# Antibody variants against a Sphingomonadales DUF2285 protein

The antibody covered a mostly helical surface of a DUF2285 domain-containing protein from Sphingomonadales, where hydrophobic side chains lay beside several arginines and the N-terminal tail. All structures here were computed rather than measured, as was each judgment of whether an edit helped, harmed or preserved binding.

Target sequence: MIAVERRAPEGDVVVDYDRRHLTLYAALLAAADAGRAWQDAATSLMRLDVTERDAEACWRSHLERARWIVGDGLGIAIDAFNARRPEIKVE

Starting Fv: VH: EVQLVQSGAEVKKPGESLKISCKGSGYTFTDSGIGWVRQMPGKGLEWMGDIYPDDSDTYYSEKFKVQVTISADKSISTAYLQWSSLKASDTAMYYCARVDEEGANSLDYWGQGTLVTVSS VL: DIVMTQTPLSLSVTPGQPASISCRSSQSFSGLIFSRLLHWYLQKPGQSPQLLIYELSKRFEGVPDRFSGSGSGTDFTLKISRVEAEDVGVYYCMQVLEFKYTFGQGTKVEIK

Predicted structure:
Amino acid sequence: MIAVERRAPEGDVVVDYDRRHLTLYAALLAAADAGRAWQDAATSLMRLDVTERDAEACWRSHLERARWIVGDGLGIAIDAFNARRPEIKVE
Amino acid sequence: EVQLVQSGAEVKKPGESLKISCKGSGYTFTDSGIGWVRQMPGKGLEWMGDIYPDDSDTYYSEKFKVQVTISADKSISTAYLQWSSLKASDTAMYYCARVDEEGANSLDYWGQGTLVTVSS
Amino acid sequence: DIVMTQTPLSLSVTPGQPASISCRSSQSFSGLIFSRLLHWYLQKPGQSPQLLIYELSKRFEGVPDRFSGSGSGTDFTLKISRVEAEDVGVYYCMQVLEFKYTFGQGTKVEIK
């Protein structure tokens, strides 16, 4: 799994971080819908140390980002994922 | 050109150890994960686990979690799949594949496979 | 655990005719964007698997436009508009959820 930043991206633009963490966003939403405790989701899905002060904020920011992508940001996300071409390379 | 080249076929006895390799070339090795996939004779594909070589972050299928060790040496662009004690039921073809996170974790390039035969 | 069920498991097709392969997930993808966590692979006889369709509907490099993927929720379909001899092999869907990569059982496509 690609490294998780301390905070998810903010704002109404889908960025490369979001593309690379689509699997994580899906997993966080599924865990929340199942009623799993945040400590379990943060540990198993994000490999966070839940005793660290920032762990809950890190988890919450990513869950909120995932909720934006499937909710208010859905139109933006669909456009962004359709616009990315597979042959575009990082140089 | 992206290539994943695996180590050669192995013939082993039950109880022996084994480490097979997967060397990546034609891309920045630390930018992508490497997954391992088992195919038992005449059967379908099973994901075993993957590793992200940059920080050695490793994920295992629950089925394989205690049966194999996945590792990498990023200095030589190589991932490994290892057994401490082989069983006859480990007889299979083993593939490595590159994980493309920007392509929603698709497995975009595959090695040629390593046939492991375990028999007494 | 997530189960991916493919139908049919075997398909015999006259050259030039269409083919359709279904893949059903035991777990619904929450949100339309997450259907992009579904991919298709082809394993030709004696070869390694190769990526065919990724992110639900995008063709990988070199894949002819007679291949298309679609679906949502729990139901996904790979279509071949005109089957050719080089299309024989076993087709697998794969879903990525909760960092688990789950393959379907495979669909063997043959030319009759």

Antibody residues are marked heavy or light and numbered sequentially along each chain, without an antibody numbering scheme. Initially, CDR-L1 lay across target L22 and F81, CDR-L3 reached target M1 and L24, and the heavy loops met the tail and target R20, T23 and R47. Each variant was compared with the baseline, the best design up to that point.

## Light L37->N

Light L37->N was predicted to diminish binding severely. This CDR-L1 leucine had rested against target L22 and T23, and with asparagine the antibody could not be placed reliably. A polar amide was probably a poor substitute for that hydrophobic contact.

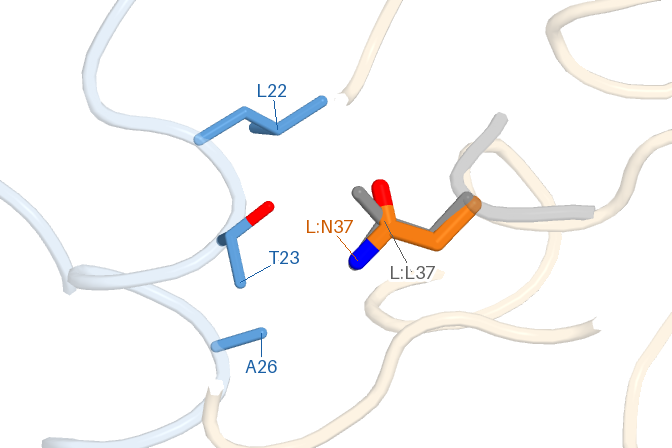
Light L37->N overlaid on the baseline pose near target L22, T23 and A26, with the old side chain gray, the new one orange and target residues blue. Dashes in these pictures mark polar contacts in a single prediction; the discussion ignores those that don't recur across predictions.

## Heavy A104->L

Predicted affinity held steady with heavy A104->L in CDR-H3. Alanine had made no stable contact, whereas leucine reached target L22. Light L37 lost its contact with that same residue, so the edit may have traded one contact for another. The baseline was kept.

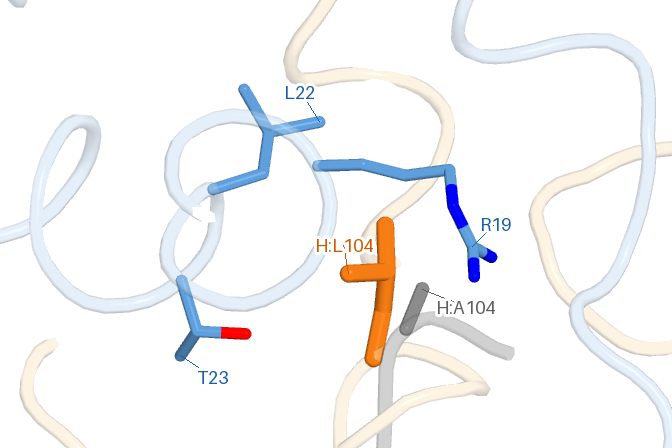
Heavy A104->L beside target R19, L22 and T23.

## Light F34->L

Light F34->L came out level in the prediction and was not adopted. The CDR-L1 ring had touched target L22, Y25, A26, L29 and V70, while leucine held no lasting contact. The antibody shifted, and new heavy-chain hydrogen bonds to target M1 and R47 may have compensated.

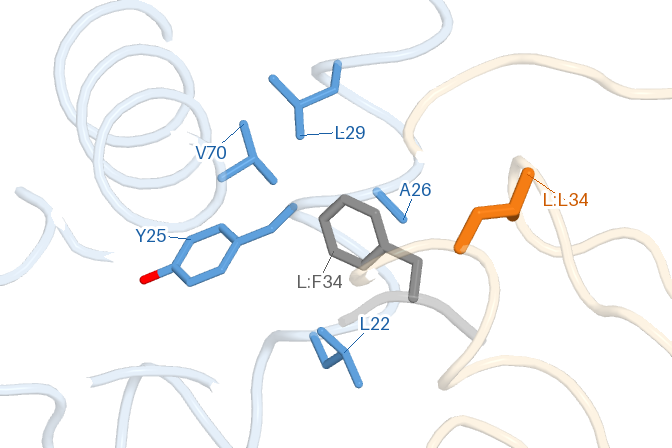
Light F34->L among target L22, Y25, A26, L29 and V70.

## Heavy N105->R

With heavy N105->R, the antibody was far less likely to bind, by the model. The CDR-H3 asparagine had hydrogen-bonded to target T23, and the variant gave no dependable pose. Arginine was perhaps too long for a site that suited a small amide.

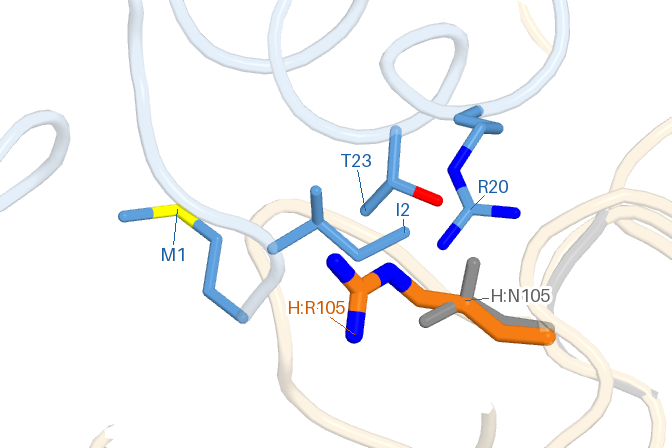
Heavy N105->R overlaid on the baseline pose near target M1, I2, R20 and T23.

## Light E98->S

Predicted affinity decreased sharply with light E98->S. This CDR-L3 glutamate had only grazed target A27 and A30, yet the serine variant's placement was uncertain. Those slight contacts did not explain the loss.

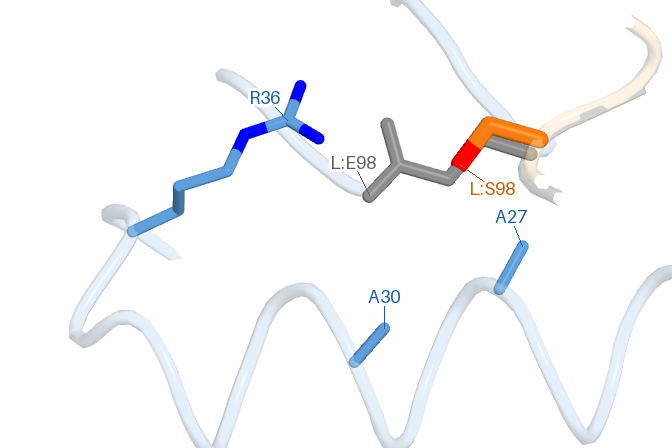
Light E98->S with target A27, A30 and R36.

## Light I33->W

Light I33->W was expected to reduce affinity. In CDR-L1, isoleucine had fitted among target L22, A77, I78 and F81. Tryptophan instead met target V14, R19, L22 and I69 in a shifted pose, and light R36 lost its hydrogen bond to target N82. The indole was probably too bulky for the original niche.

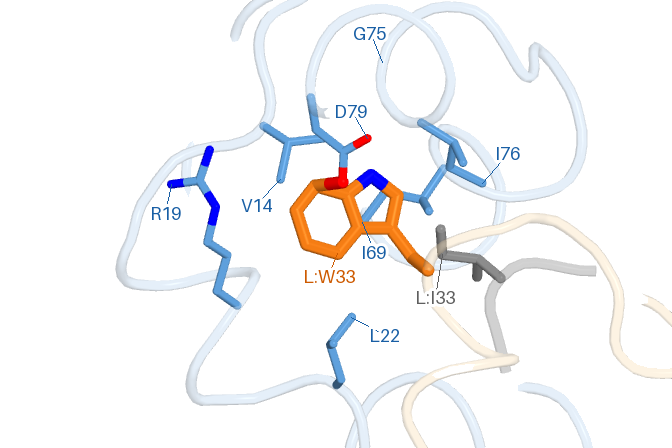
Light I33->W with target residues including V14, R19, L22 and I69.

## Light L37->S

Light L37->S came out far behind in the prediction. Leucine had covered target L22 and T23, but serine yielded no trustworthy complex. Together with the asparagine result, this suggested a need for nonpolar bulk here.

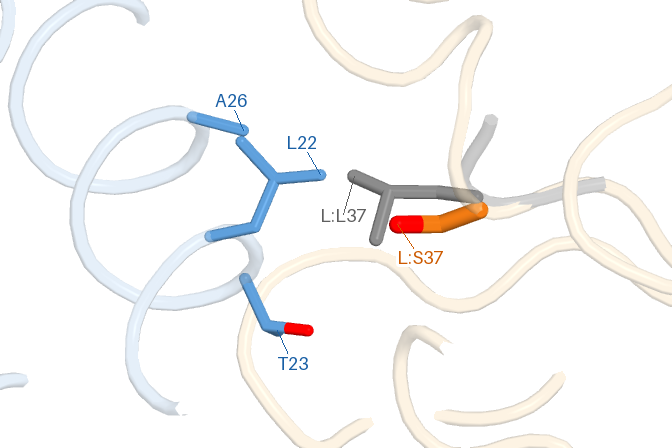
Light L37->S overlaid on the baseline pose near target L22, T23 and A26.

## Light V96->L

Light V96->L in CDR-L3 was predicted to diminish binding. Valine had just brushed target T23. The variant gained a backbone hydrogen bond there, and light I33 reached target I69, so the contacts left the decline unexplained.

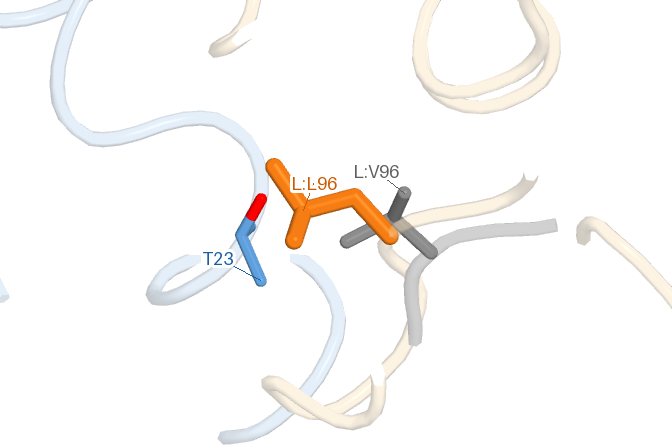
Light V96->L beside target T23.

## Heavy D55->N, heavy A104->L and light K58->R

Together, heavy D55->N, heavy A104->L and light K58->R were expected to enhance affinity, and this variant became the baseline. Heavy position 55 in CDR-H2 had no stable contact before or after, and light position 58 in CDR-L2 kept its hydrogen bond to the target F81 backbone. Heavy L104 again displaced light L37 from target L22. Light E98 gained a salt bridge to target R36, while heavy D57 lost one to target R47. No single edit could be credited, and heavy A104->L alone had been neutral.

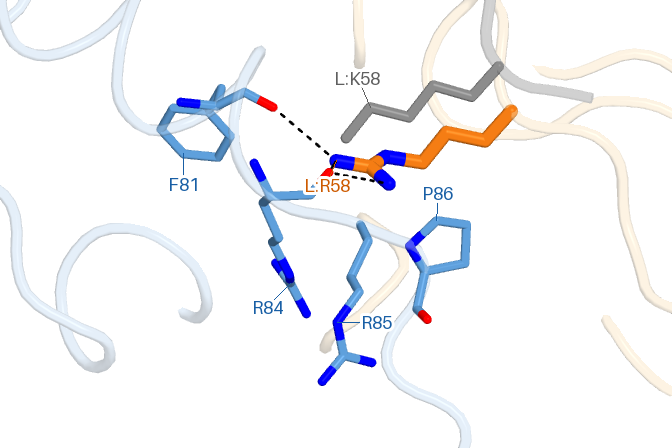
Light K58->R near target F81, R84, R85 and P86.

## Heavy Y52->L, light F34->N and light V96->T

Combining heavy Y52->L, light F34->N and light V96->T decreased predicted affinity greatly. The original residues had touched target M1, the hydrophobic patch around target Y25 and, faintly, target T23, respectively. No reliable pose remained. A polar asparagine facing that patch was a plausible cause, but the edits were not separated.

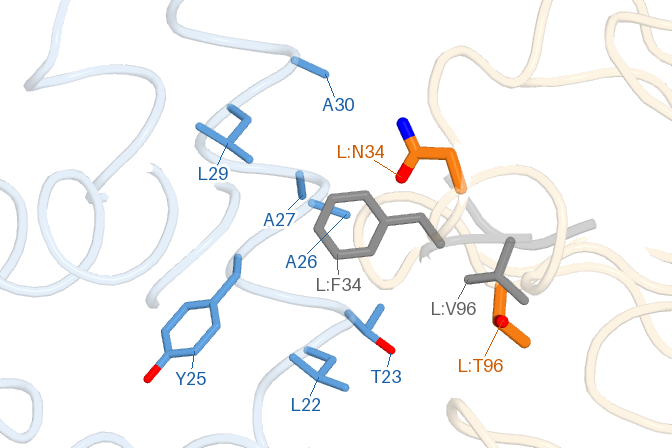
Light F34->N and V96->T with target residues including L22, T23, Y25 and L29.

## Heavy E101->F

Heavy E101->F was predicted to boost binding and was carried forward. The CDR-H3 glutamate had lain against target M1 and I2 and hydrogen-bonded to their backbone. Phenylalanine kept only the packing against target I2, which heavy Y52 now joined. Heavy D57 bonded to the target M1 backbone and regained its salt bridge to target R47, although heavy N105 and light E98 lost contacts. A nonpolar ring may have better suited the hydrophobic tail.

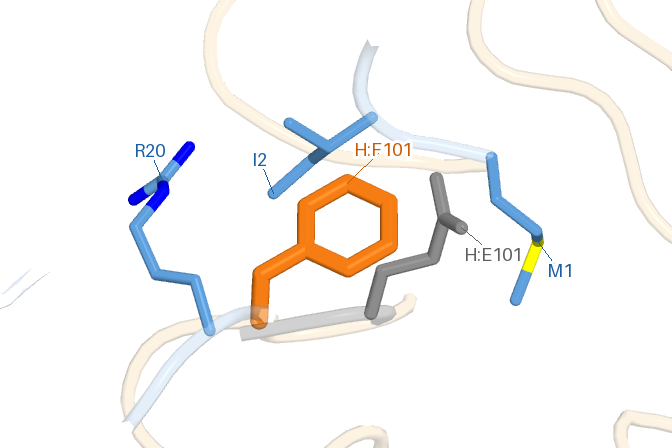
Heavy E101->F beside target M1, I2 and R20.

## Light G31->H

Light G31->H came out far ahead in the prediction and entered the baseline. Glycine had made no lasting contact, whereas histidine settled against target V70, and nearby light I33 added target L74. The ring probably extended CDR-L1's coverage of this hydrophobic surface, and replacing a flexible glycine may also have steadied the loop.

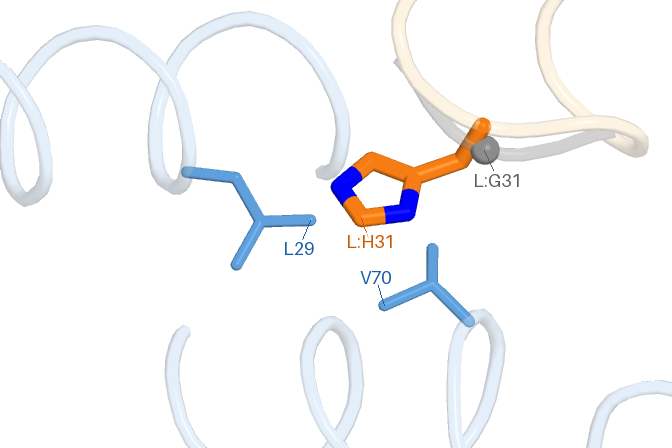
Light G31->H beside target L29 and V70.

## Light H31->G, F34->P and V96->N

A variant with light H31->G, F34->P and V96->N was much less likely to bind, by the model. Glycine gave up target V70, proline met only target A26 and A30, and asparagine skimmed target T23 without the backbone hydrogen bond that valine had by then formed. The antibody also shifted. Undoing the histidine probably contributed, though each edit's share was unknown.

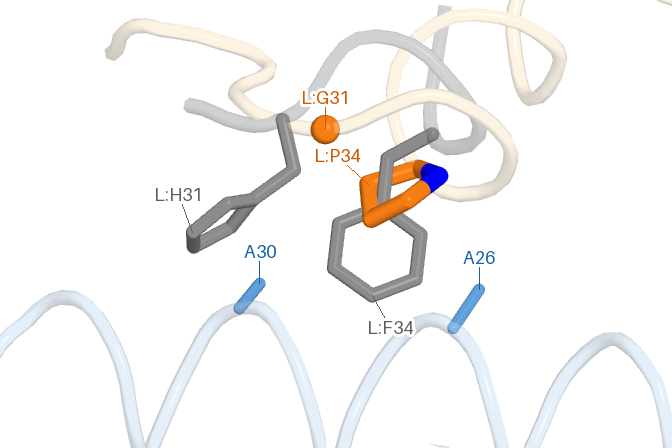
Light F34->P and H31->G near target A26 and A30, with the baseline antibody overlaid on the new pose.

## Light R58->N

Light R58->N left predicted affinity essentially unchanged, and arginine stayed. In this baseline it had hydrogen-bonded to the target N82 backbone, while asparagine found no steady partner. That bond therefore seemed dispensable.

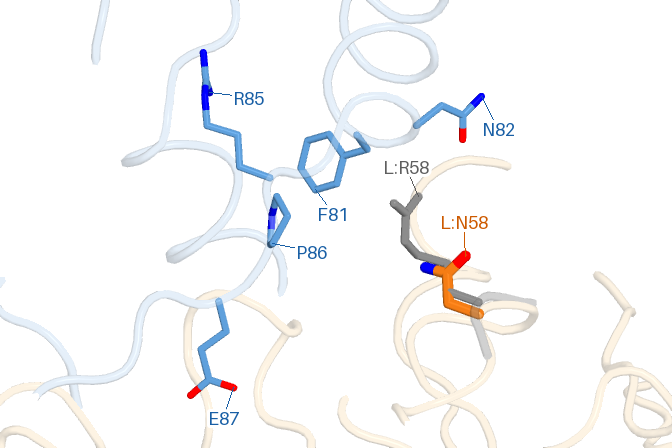
Light R58->N with target residues including F81, N82 and R85.

## Light E55->W

Light E55->W in CDR-L2 was expected to reduce affinity drastically. Glutamate had formed a salt bridge with target R19. Tryptophan instead lay against target L22, F81 and N82, hydrogen-bonding to the last. Meanwhile, heavy E102 lost its salt bridge to target R20, and heavy L104 left target L22. The added packing apparently could not repay the loss of two charge pairs.

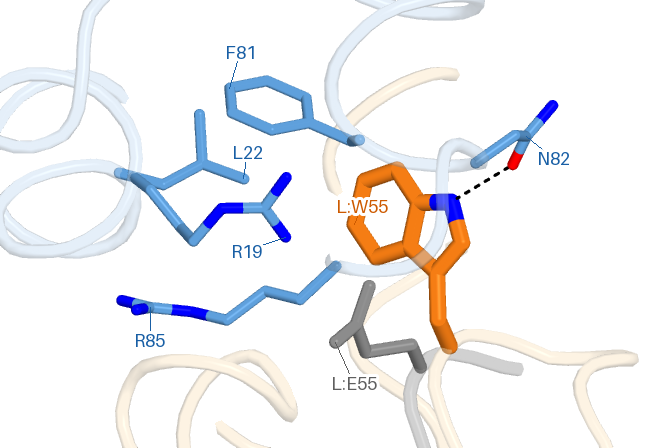
Light E55->W among target R19, L22, F81, N82 and R85.

## Heavy Y52->L

On its own, heavy Y52->L was predicted to preserve binding, and the baseline stood. Leucine covered target M1 and I2 as the CDR-H2 tyrosine had, although heavy N55 lost a hydrogen bond to the target M1 backbone. Hydrophobic contact seemed sufficient here without an aromatic ring.

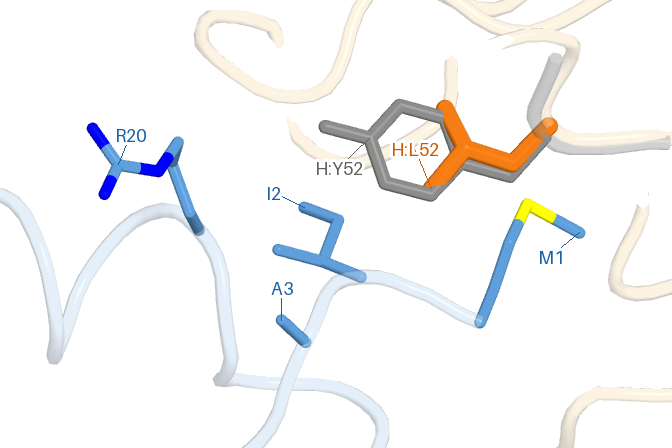
Heavy Y52->L near target M1, I2, A3 and R20.

## Light L97->T

Predicted affinity decreased steeply with light L97->T. The CDR-L3 leucine had lightly touched target T23, A26 and A27, and threonine made no stable contact. Light L32, I33 and L37 also lost contact with target I78, L74 and L22, respectively, suggesting that the leucine had helped to position CDR-L1.

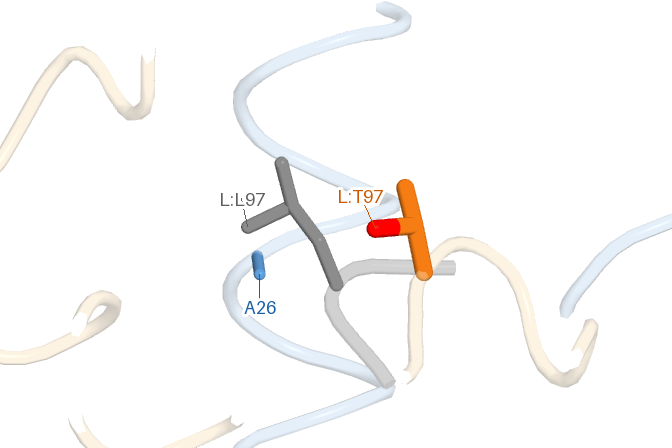
Light L97->T beside target A26.

## Heavy D55->N, E101->F and A104->L with light G31->H and K58->R

The best design carried these five edits and came out far ahead of the start in the prediction, with a confidently modelled interface.

Final Fv: VH: EVQLVQSGAEVKKPGESLKISCKGSGYTFTDSGIGWVRQMPGKGLEWMGDIYPDNSDTYYSEKFKVQVTISADKSISTAYLQWSSLKASDTAMYYCARVDFEGLNSLDYWGQGTLVTVSS VL: DIVMTQTPLSLSVTPGQPASISCRSSQSFSHLIFSRLLHWYLQKPGQSPQLLIYELSRRFEGVPDRFSGSGSGTDFTLKISRVEAEDVGVYYCMQVLEFKYTFGQGTKVEIK

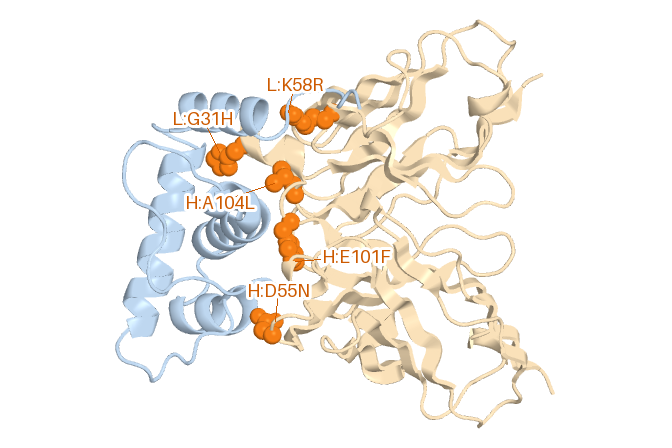
The whole final complex, with the target pale blue, the antibody pale orange and side chains that differ from the start as orange spheres.

The predictions favored broad, mostly nonpolar coverage of the target helices by CDR-L1: light H31 against target V70, a compact light I33 among target L22, L74, I78 and F81, and light L37 over target L22 and T23, probably supported by light L97. Light F34 made many contacts, although leucine was tolerated in a shifted pose. At the target's N-terminus, the model preferred phenylalanine to glutamate at heavy 101 and accepted tyrosine or leucine at heavy 52.

The favored polar pairings placed acidic light E55 and heavy E102 opposite target R19 and R20, and the small amide of heavy N105 beside target T23. The predictions argued against small polar residues at light 37 and 97, tryptophan at light 33 or 55, and arginine at heavy 105. They also favored keeping light V96, L97 and E98, since every variant that altered this stretch came out behind despite its sparse contacts.